The binder covers a surface of bacterial large ribosomal subunit protein uL23 made up of the N-terminal segment, a largely hydrophobic helix face and a further stretch of strand and loop. It is a 90-residue minibinder that meets this surface mainly with helices 1 and 3.

Target sequence: MITPVFTEKSLKLAKEGKYTFWVNVKQDKMSLKALIAKLFGVHVIDIKTVTTSGETKKNNRGVKVTTLRGKKAIVTLKEGEKIDLFEENKK

Starting binder: SEEEEGKRAARRIMVLLADVMEATEEGDKERARRTMARVIEIAREYRPYMDPELRRMVADNIESPMKLMRARGVEVPQSQEDFLRDYLSQ

Predicted structure:
Amino acid sequence: MITPVFTEKSLKLAKEGKYTFWVNVKQDKMSLKALIAKLFGVHVIDIKTVTTSGETKKNNRGVKVTTLRGKKAIVTLKEGEKIDLFEENKK
Amino acid sequence: SEEEEGKRAARRIMVLLADVMEATEEGDKERARRTMARVIEIAREYRPYMDPELRRMVADNIESPMKLMRARGVEVPQSQEDFLRDYLSQ
């Protein structure tokens, strides 16, 4: 499982060549590198992961939302490479 | 090429699934169901353009949001569950 994270913070990181994804808690870094390289045609030089048990926050409508996602991966690409998925909204 | 069509569809599915997750977390059940239905349509249409590894990635990506939908009380039609089961068995 790999799903892009689209937040103000993650989009700022994308400008630095660092791309954020929700991943399976059991996803290992080597398999994740291979998958991203294949799907996007890029070279991954580093992956940082953060495991979370979930967060509860209020959205803009004051509604409590709880994420059940367990793991974020911040993927660093080779200089000059990009994942266009994070840039489609700037057009 | 067919390979690029499959990858493009998989990337679109990834974006739509991020919206399914967000809608489900917000409690917007109608948006979650509608967007998941769109995901299933794209996955069905573009399955022939995907190799087995890409199909597995797409199926895994659909499965997690589908579980979240069920955990939050959003209905997942049996036809969508059946599709996912069959998607990988071939």

At the start, binder R11, M14 and M57 lie against a patch formed by target I2, P4, L35, L39 and F40, while binder D51 and E53 form salt bridges with target K38. All structures and effects on binding described here are computed, and none is measured. Each mutant is built from and compared with the reference, the best design up to that point.

## A10V

A10V, in helix 1, is predicted to strengthen binding. The alanine only grazes target L39, whereas valine packs against it, and binder L54 also comes to rest on target K38. The added methyl groups probably bury more of the hydrophobic helix face. Although binder E25 loses contact with target T67, this mutant becomes the reference.

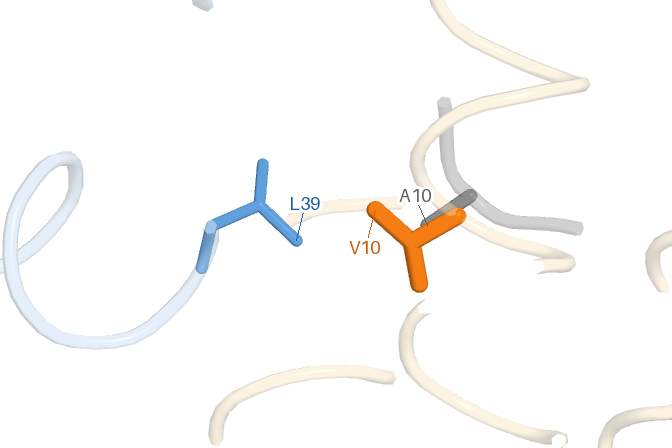
A10V beside target L39, with the old side chain in gray, the new one in orange and target residues in blue. Dashes in these pictures mark polar contacts in a single prediction; only those that persist from model to model count as bonds in the text.

## N61S

In helix 3, N61S leaves predicted binding about the same. Serine keeps the hydrogen bond to the backbone of target I2 but gives up the asparagine's packing against target M1 and I2, which suggests that this packing is dispensable. The reference stands.

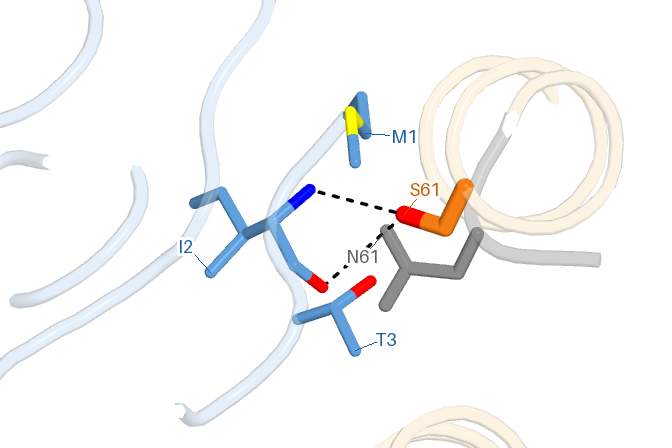
N61S with target M1, I2 and T3.

## M21Q

M21Q has no appreciable effect on predicted binding and is not adopted. The helix 1 methionine merely brushes target T3 and W22, and glutamine brushes W22 alone, so neither appears to contribute much in this setting.

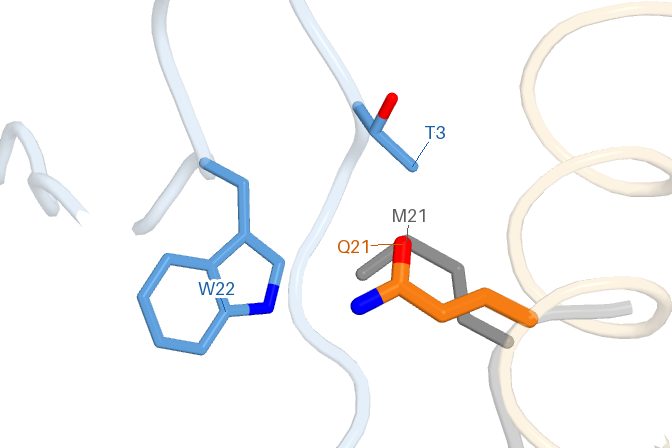
M21Q near target T3 and W22.

## N61H

N61H is predicted to weaken binding sharply and is discarded. Histidine retains both the packing against target M1 and I2 and the backbone hydrogen bond, and the only loss is between binder A18 and target F6. The contacts do not account for so large an effect, though the bulkier ring may shift how the binder sits.

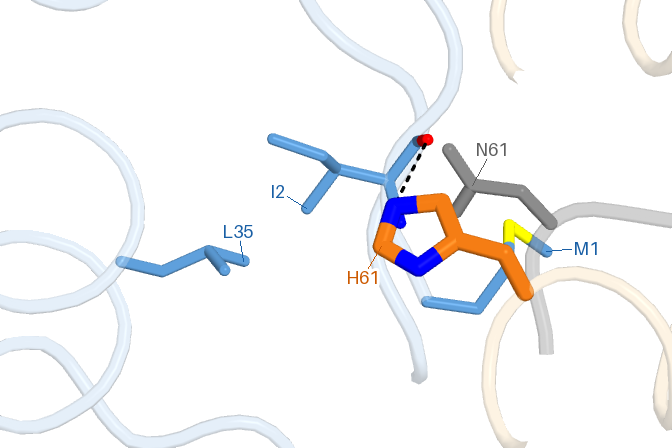
N61H among target M1, I2 and L35.

## R11Y+M21N+M57Y

Together, R11Y+M21N+M57Y are predicted to weaken binding greatly. In the reference, binder R11 hydrogen-bonds to the backbone of target L39 and lies against L39 and F40. Binder M57, in helix 3, covers target L35 and L39, while binder M21 is peripheral. The mutant cannot be placed reliably on the target, so its contacts are unknown. Two new aromatic rings may crowd the helix face, but no single mutation can be blamed, and none is kept.

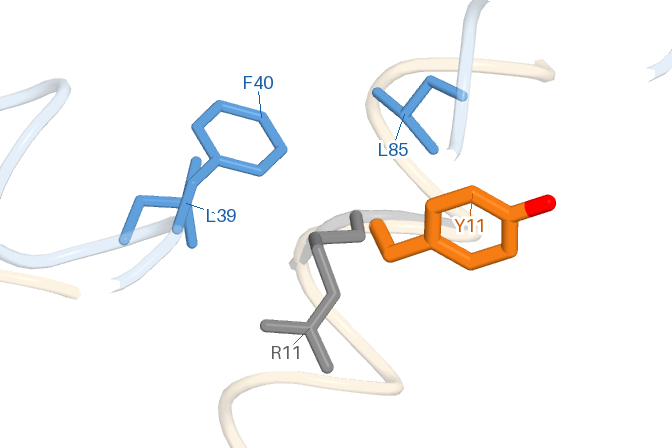
R11Y, with the mutant overlaid on the reference pose, beside target L39, F40 and L85.

## M14E

M14E, in helix 1, is also expected to weaken binding severely and is dropped. The methionine sits in a hydrophobic pocket lined by target I2, P4, F21, L39 and F40, and the glutamate mutant yields no dependable model of the complex. The likely cause is the cost of burying a charge among nonpolar side chains.

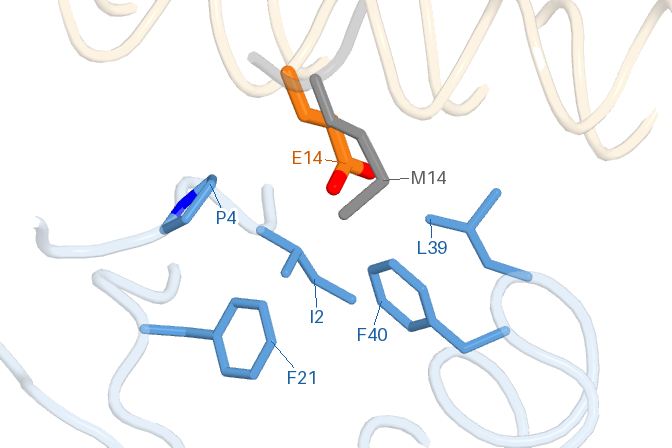
M14E with target I2, P4, F21, L39 and F40.

## E53Q

Predicted binding is essentially unchanged by E53Q, in helix 3. Glutamine stays against target K38, exchanges the salt bridge for a hydrogen bond and adds contact with target L35. These changes may offset one another, and the charge seems unnecessary here. The reference keeps E53.

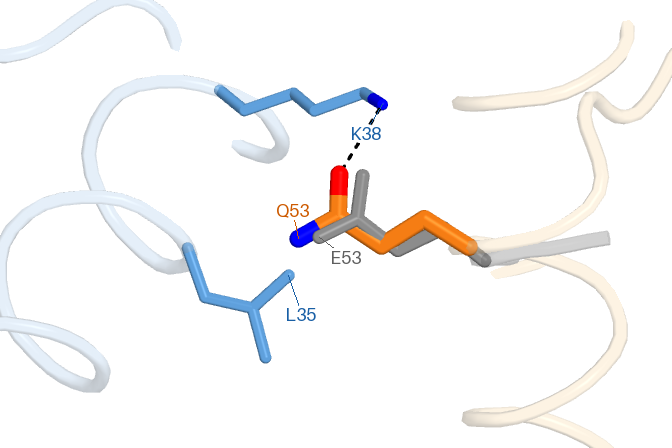
E53Q next to target L35 and K38.

## K7R+R11M+L17V

The helix 1 combination K7R+R11M+L17V is predicted neither to strengthen nor to weaken binding noticeably. Binder R7 and V17 settle against target L39 and T3, respectively, where their predecessors make only glancing contact. Binder M11 still covers target L39 and F40 and reaches target L85, but lacks the arginine's hydrogen bond to the L39 backbone. Extra packing may compensate for that bond, although the individual effects cannot be separated. The set is not carried forward.

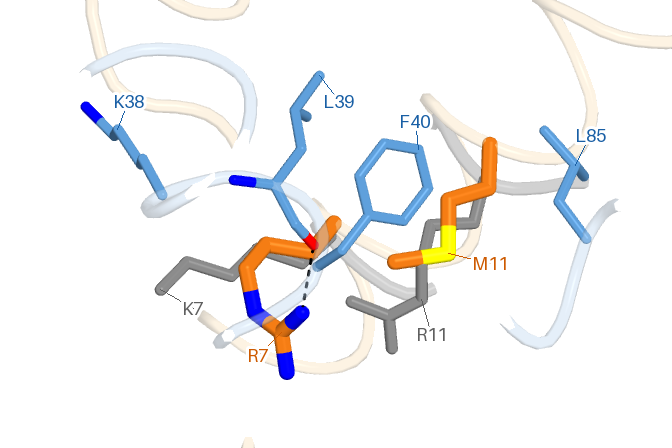
R11M and K7R with target K38, L39, F40 and L85.

## R72Y

R72Y, in helix 3, makes little difference to predicted binding. The reference arginine has no stable partner on the target, and tyrosine leans on target V65. This added contact apparently brings little, and the reference is retained.

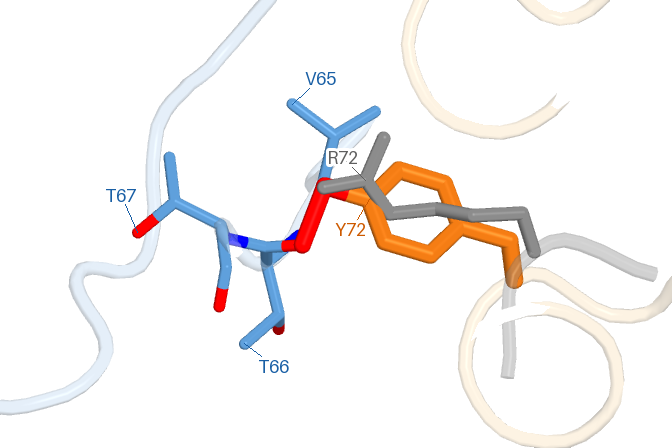
R72Y alongside target V65, T66 and T67.

## M14W+V15M+S64L

M14W+V15M+S64L is predicted to weaken binding substantially and is set aside. In the reference, binder M14 occupies the hydrophobic pocket, V15 touches target F6 and L85, and binder S64 in helix 3 touches target M1. All three side chains grow, and no reliable bound arrangement emerges. Tryptophan may overfill the pocket, but this mutant does not isolate its effect.

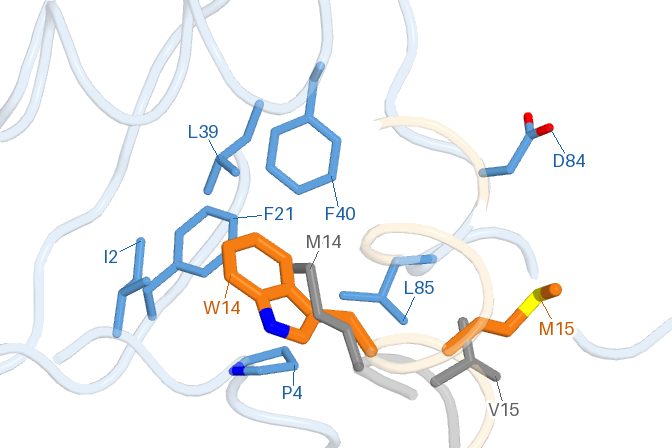
M14W and V15M with target I2, P4, F21, L39, F40, D84 and L85.

## R72N

R72N is predicted to strengthen binding greatly. Where arginine makes no lasting contact, asparagine packs against target T66 and hydrogen-bonds to its backbone. The short amide plausibly matches the exposed backbone of this strand better than the longer arginine or tyrosine. Elsewhere, binder A18 gains contact with target P4 and binder E25 gains a backbone hydrogen bond with target N59, while binder E53 stops packing against target K38. The reference now carries A10V+R72N.

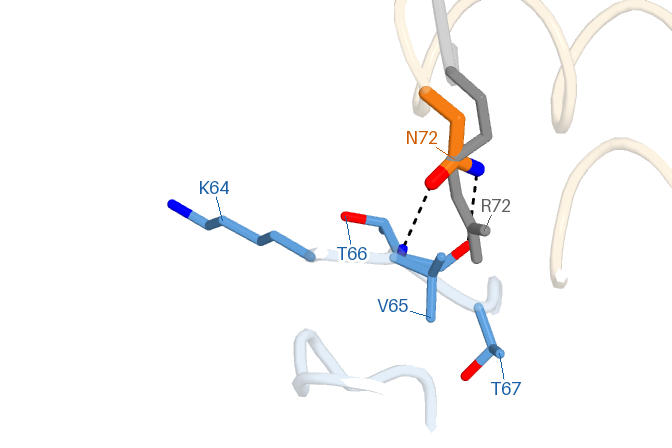
R72N alongside target K64, V65, T66 and T67.

## K7E

K7E, in helix 1, is predicted to weaken binding markedly and is rejected. In the current reference, the lysine lies along target K38 and hydrogen-bonds to its backbone. Glutamate holds no steady contact, and packing is also lost between binder V10 and target L39 and between binder E53 and target L35. A carboxylate cannot donate a hydrogen bond to a backbone carbonyl, which probably contributes.

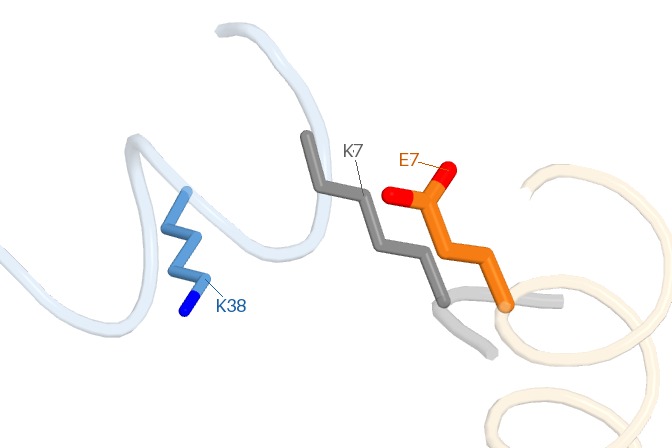
K7E near target K38.

## K7G

K7G likewise weakens predicted binding by a large margin, so lysine stays. Glycine loses the same contacts as glutamate, and binder L54 also parts from target K38. Since a neutral replacement is costly too, the missing lysine interactions are a likelier shared cause than charge reversal. Glycine may additionally destabilize helix 1.

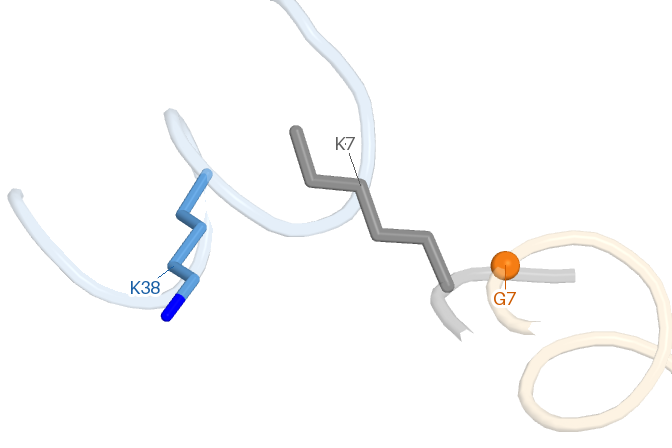
K7G near target K38.

## M14L

M14L is predicted to weaken binding and is not kept. Of the four target residues that methionine contacts in this reference, leucine retains I2 and P4 but misses F21 and F40. Binder K7 also loses its packing against target K38, binder E53 shifts its packing from target L35 to K38, and binder N61 gains a hydrogen bond to target T3. Hydrophobicity alone seems insufficient in this pocket, where the shorter, branched leucine lacks the reach of methionine.

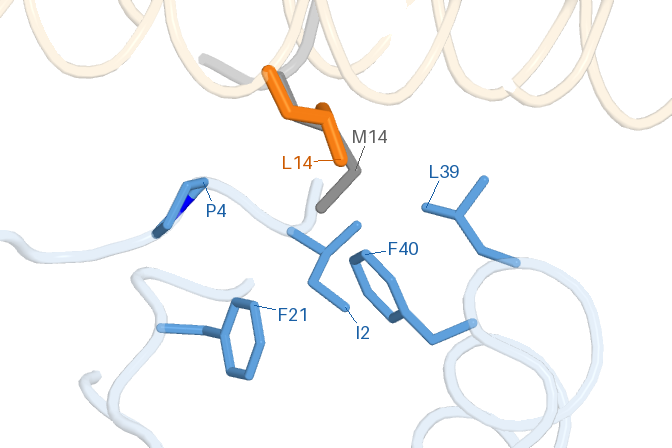
M14L with target I2, P4, F21, L39 and F40.

## K7R+A18S+N61Q

A large weakening of binding is predicted for K7R+A18S+N61Q. Arginine only skims target K38, without the lysine's hydrogen bond. In helix 1, binder S18 keeps contact with target F6 and replaces packing against target P4 with a bond to its backbone. Binder Q61 still bonds to the backbone of target I2 but no longer packs against M1 or I2. Binder E53 and M57 lose contact with target L35 and I2, respectively. This mutant alone cannot apportion the loss, and the reference is unchanged.

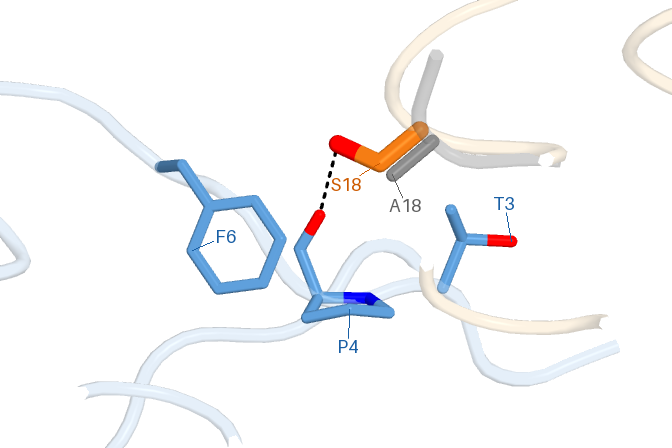
A18S beside target T3, P4 and F6.

## N61Q

On its own, N61Q is predicted to weaken binding strongly, so it could account for the preceding result. The hydrogen bond to target I2 persists, while packing against target M1 and I2 disappears. Serine loses that packing without penalty, so the likelier problem is that glutamine, like histidine, is too large. Contacts shift elsewhere too: binder K7 stops packing against target K38, binder E53 moves from target L35 to K38, and binder M14 reaches target L85. The mutation is discarded.

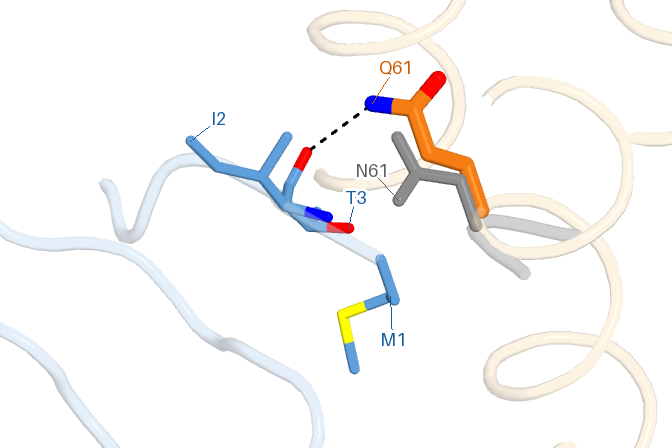
N61Q with target M1, I2 and T3.

## M21Q+M57V+N61S

M21Q+M57V+N61S is predicted to strengthen binding. Binder Q21 replaces the methionine's packing against target W22 with a hydrogen bond and also contacts target L68. Binder V57 rests on target L35 instead of I2 and L39, and binder S61 keeps only the bond to the target I2 backbone. Binder E25 gains a hydrogen bond to the backbone of target L68, and binder L68 meets target T67, while binder E53 leaves target L35.

M21Q and N61S are each neutral in an earlier reference and M57V is never tested alone, so the gain may come from the valine, the combination or the presence of binder N72. All three mutations are carried forward.

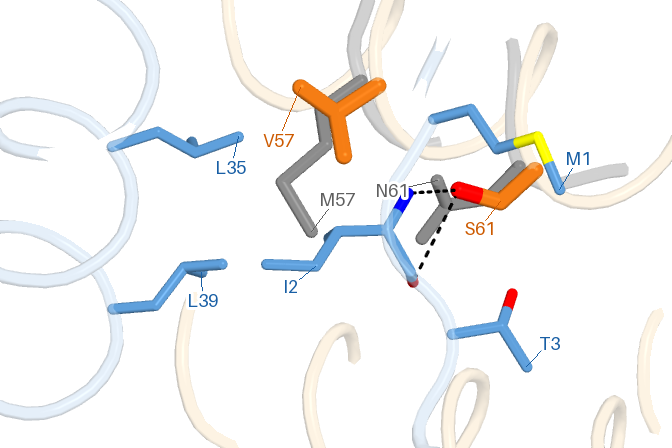
N61S and M57V with target M1, I2, T3, L35 and L39.

## The resulting interface

The best design overall is A10V+M21Q+M57V+N61S+R72N, which is predicted to bind far more strongly than the starting binder and has a confidently modelled interface.

Final binder: SEEEEGKRAVRRIMVLLADVQEATEEGDKERARRTMARVIEIAREYRPYMDPELRRVVADSIESPMKLMRANGVEVPQSQEDFLRDYLSQ

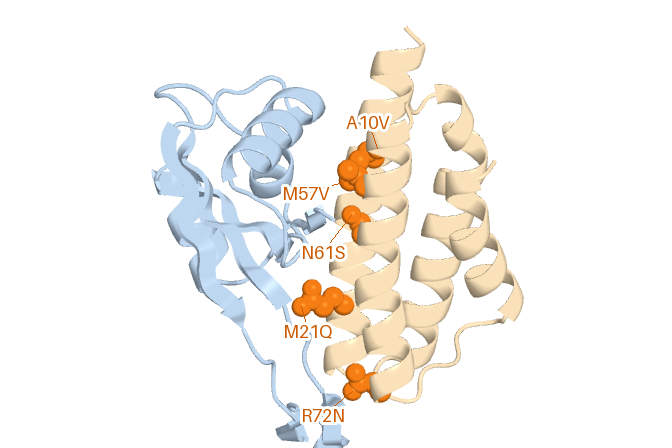
The whole final complex, with the target in pale blue, the binder in pale orange and the side chains that differ from the start as orange spheres.

The predictions favor a closely fitted hydrophobic center. Binder position 14 is best served by methionine, which reaches target I2, P4, F21 and F40, and position 10 by valine against target L39. Around this center they favor hydrogen bonds to the target backbone: from lysine at binder position 7 to target K38, from a small polar residue, serine or asparagine, at 61 to target I2, and from asparagine at 72 to target T66. Glutamine at 21 and valine at 57 are favored as a set with serine at 61, while position 53 accepts either glutamate or glutamine beside target K38.

The binder changes to avoid are a negative charge or a shorter branched side chain at 14, glutamate or glycine at 7, and glutamine or histidine at 61. Large aromatic residues at 11, 14 and 57 also warrant caution, although that evidence comes only from combined mutations.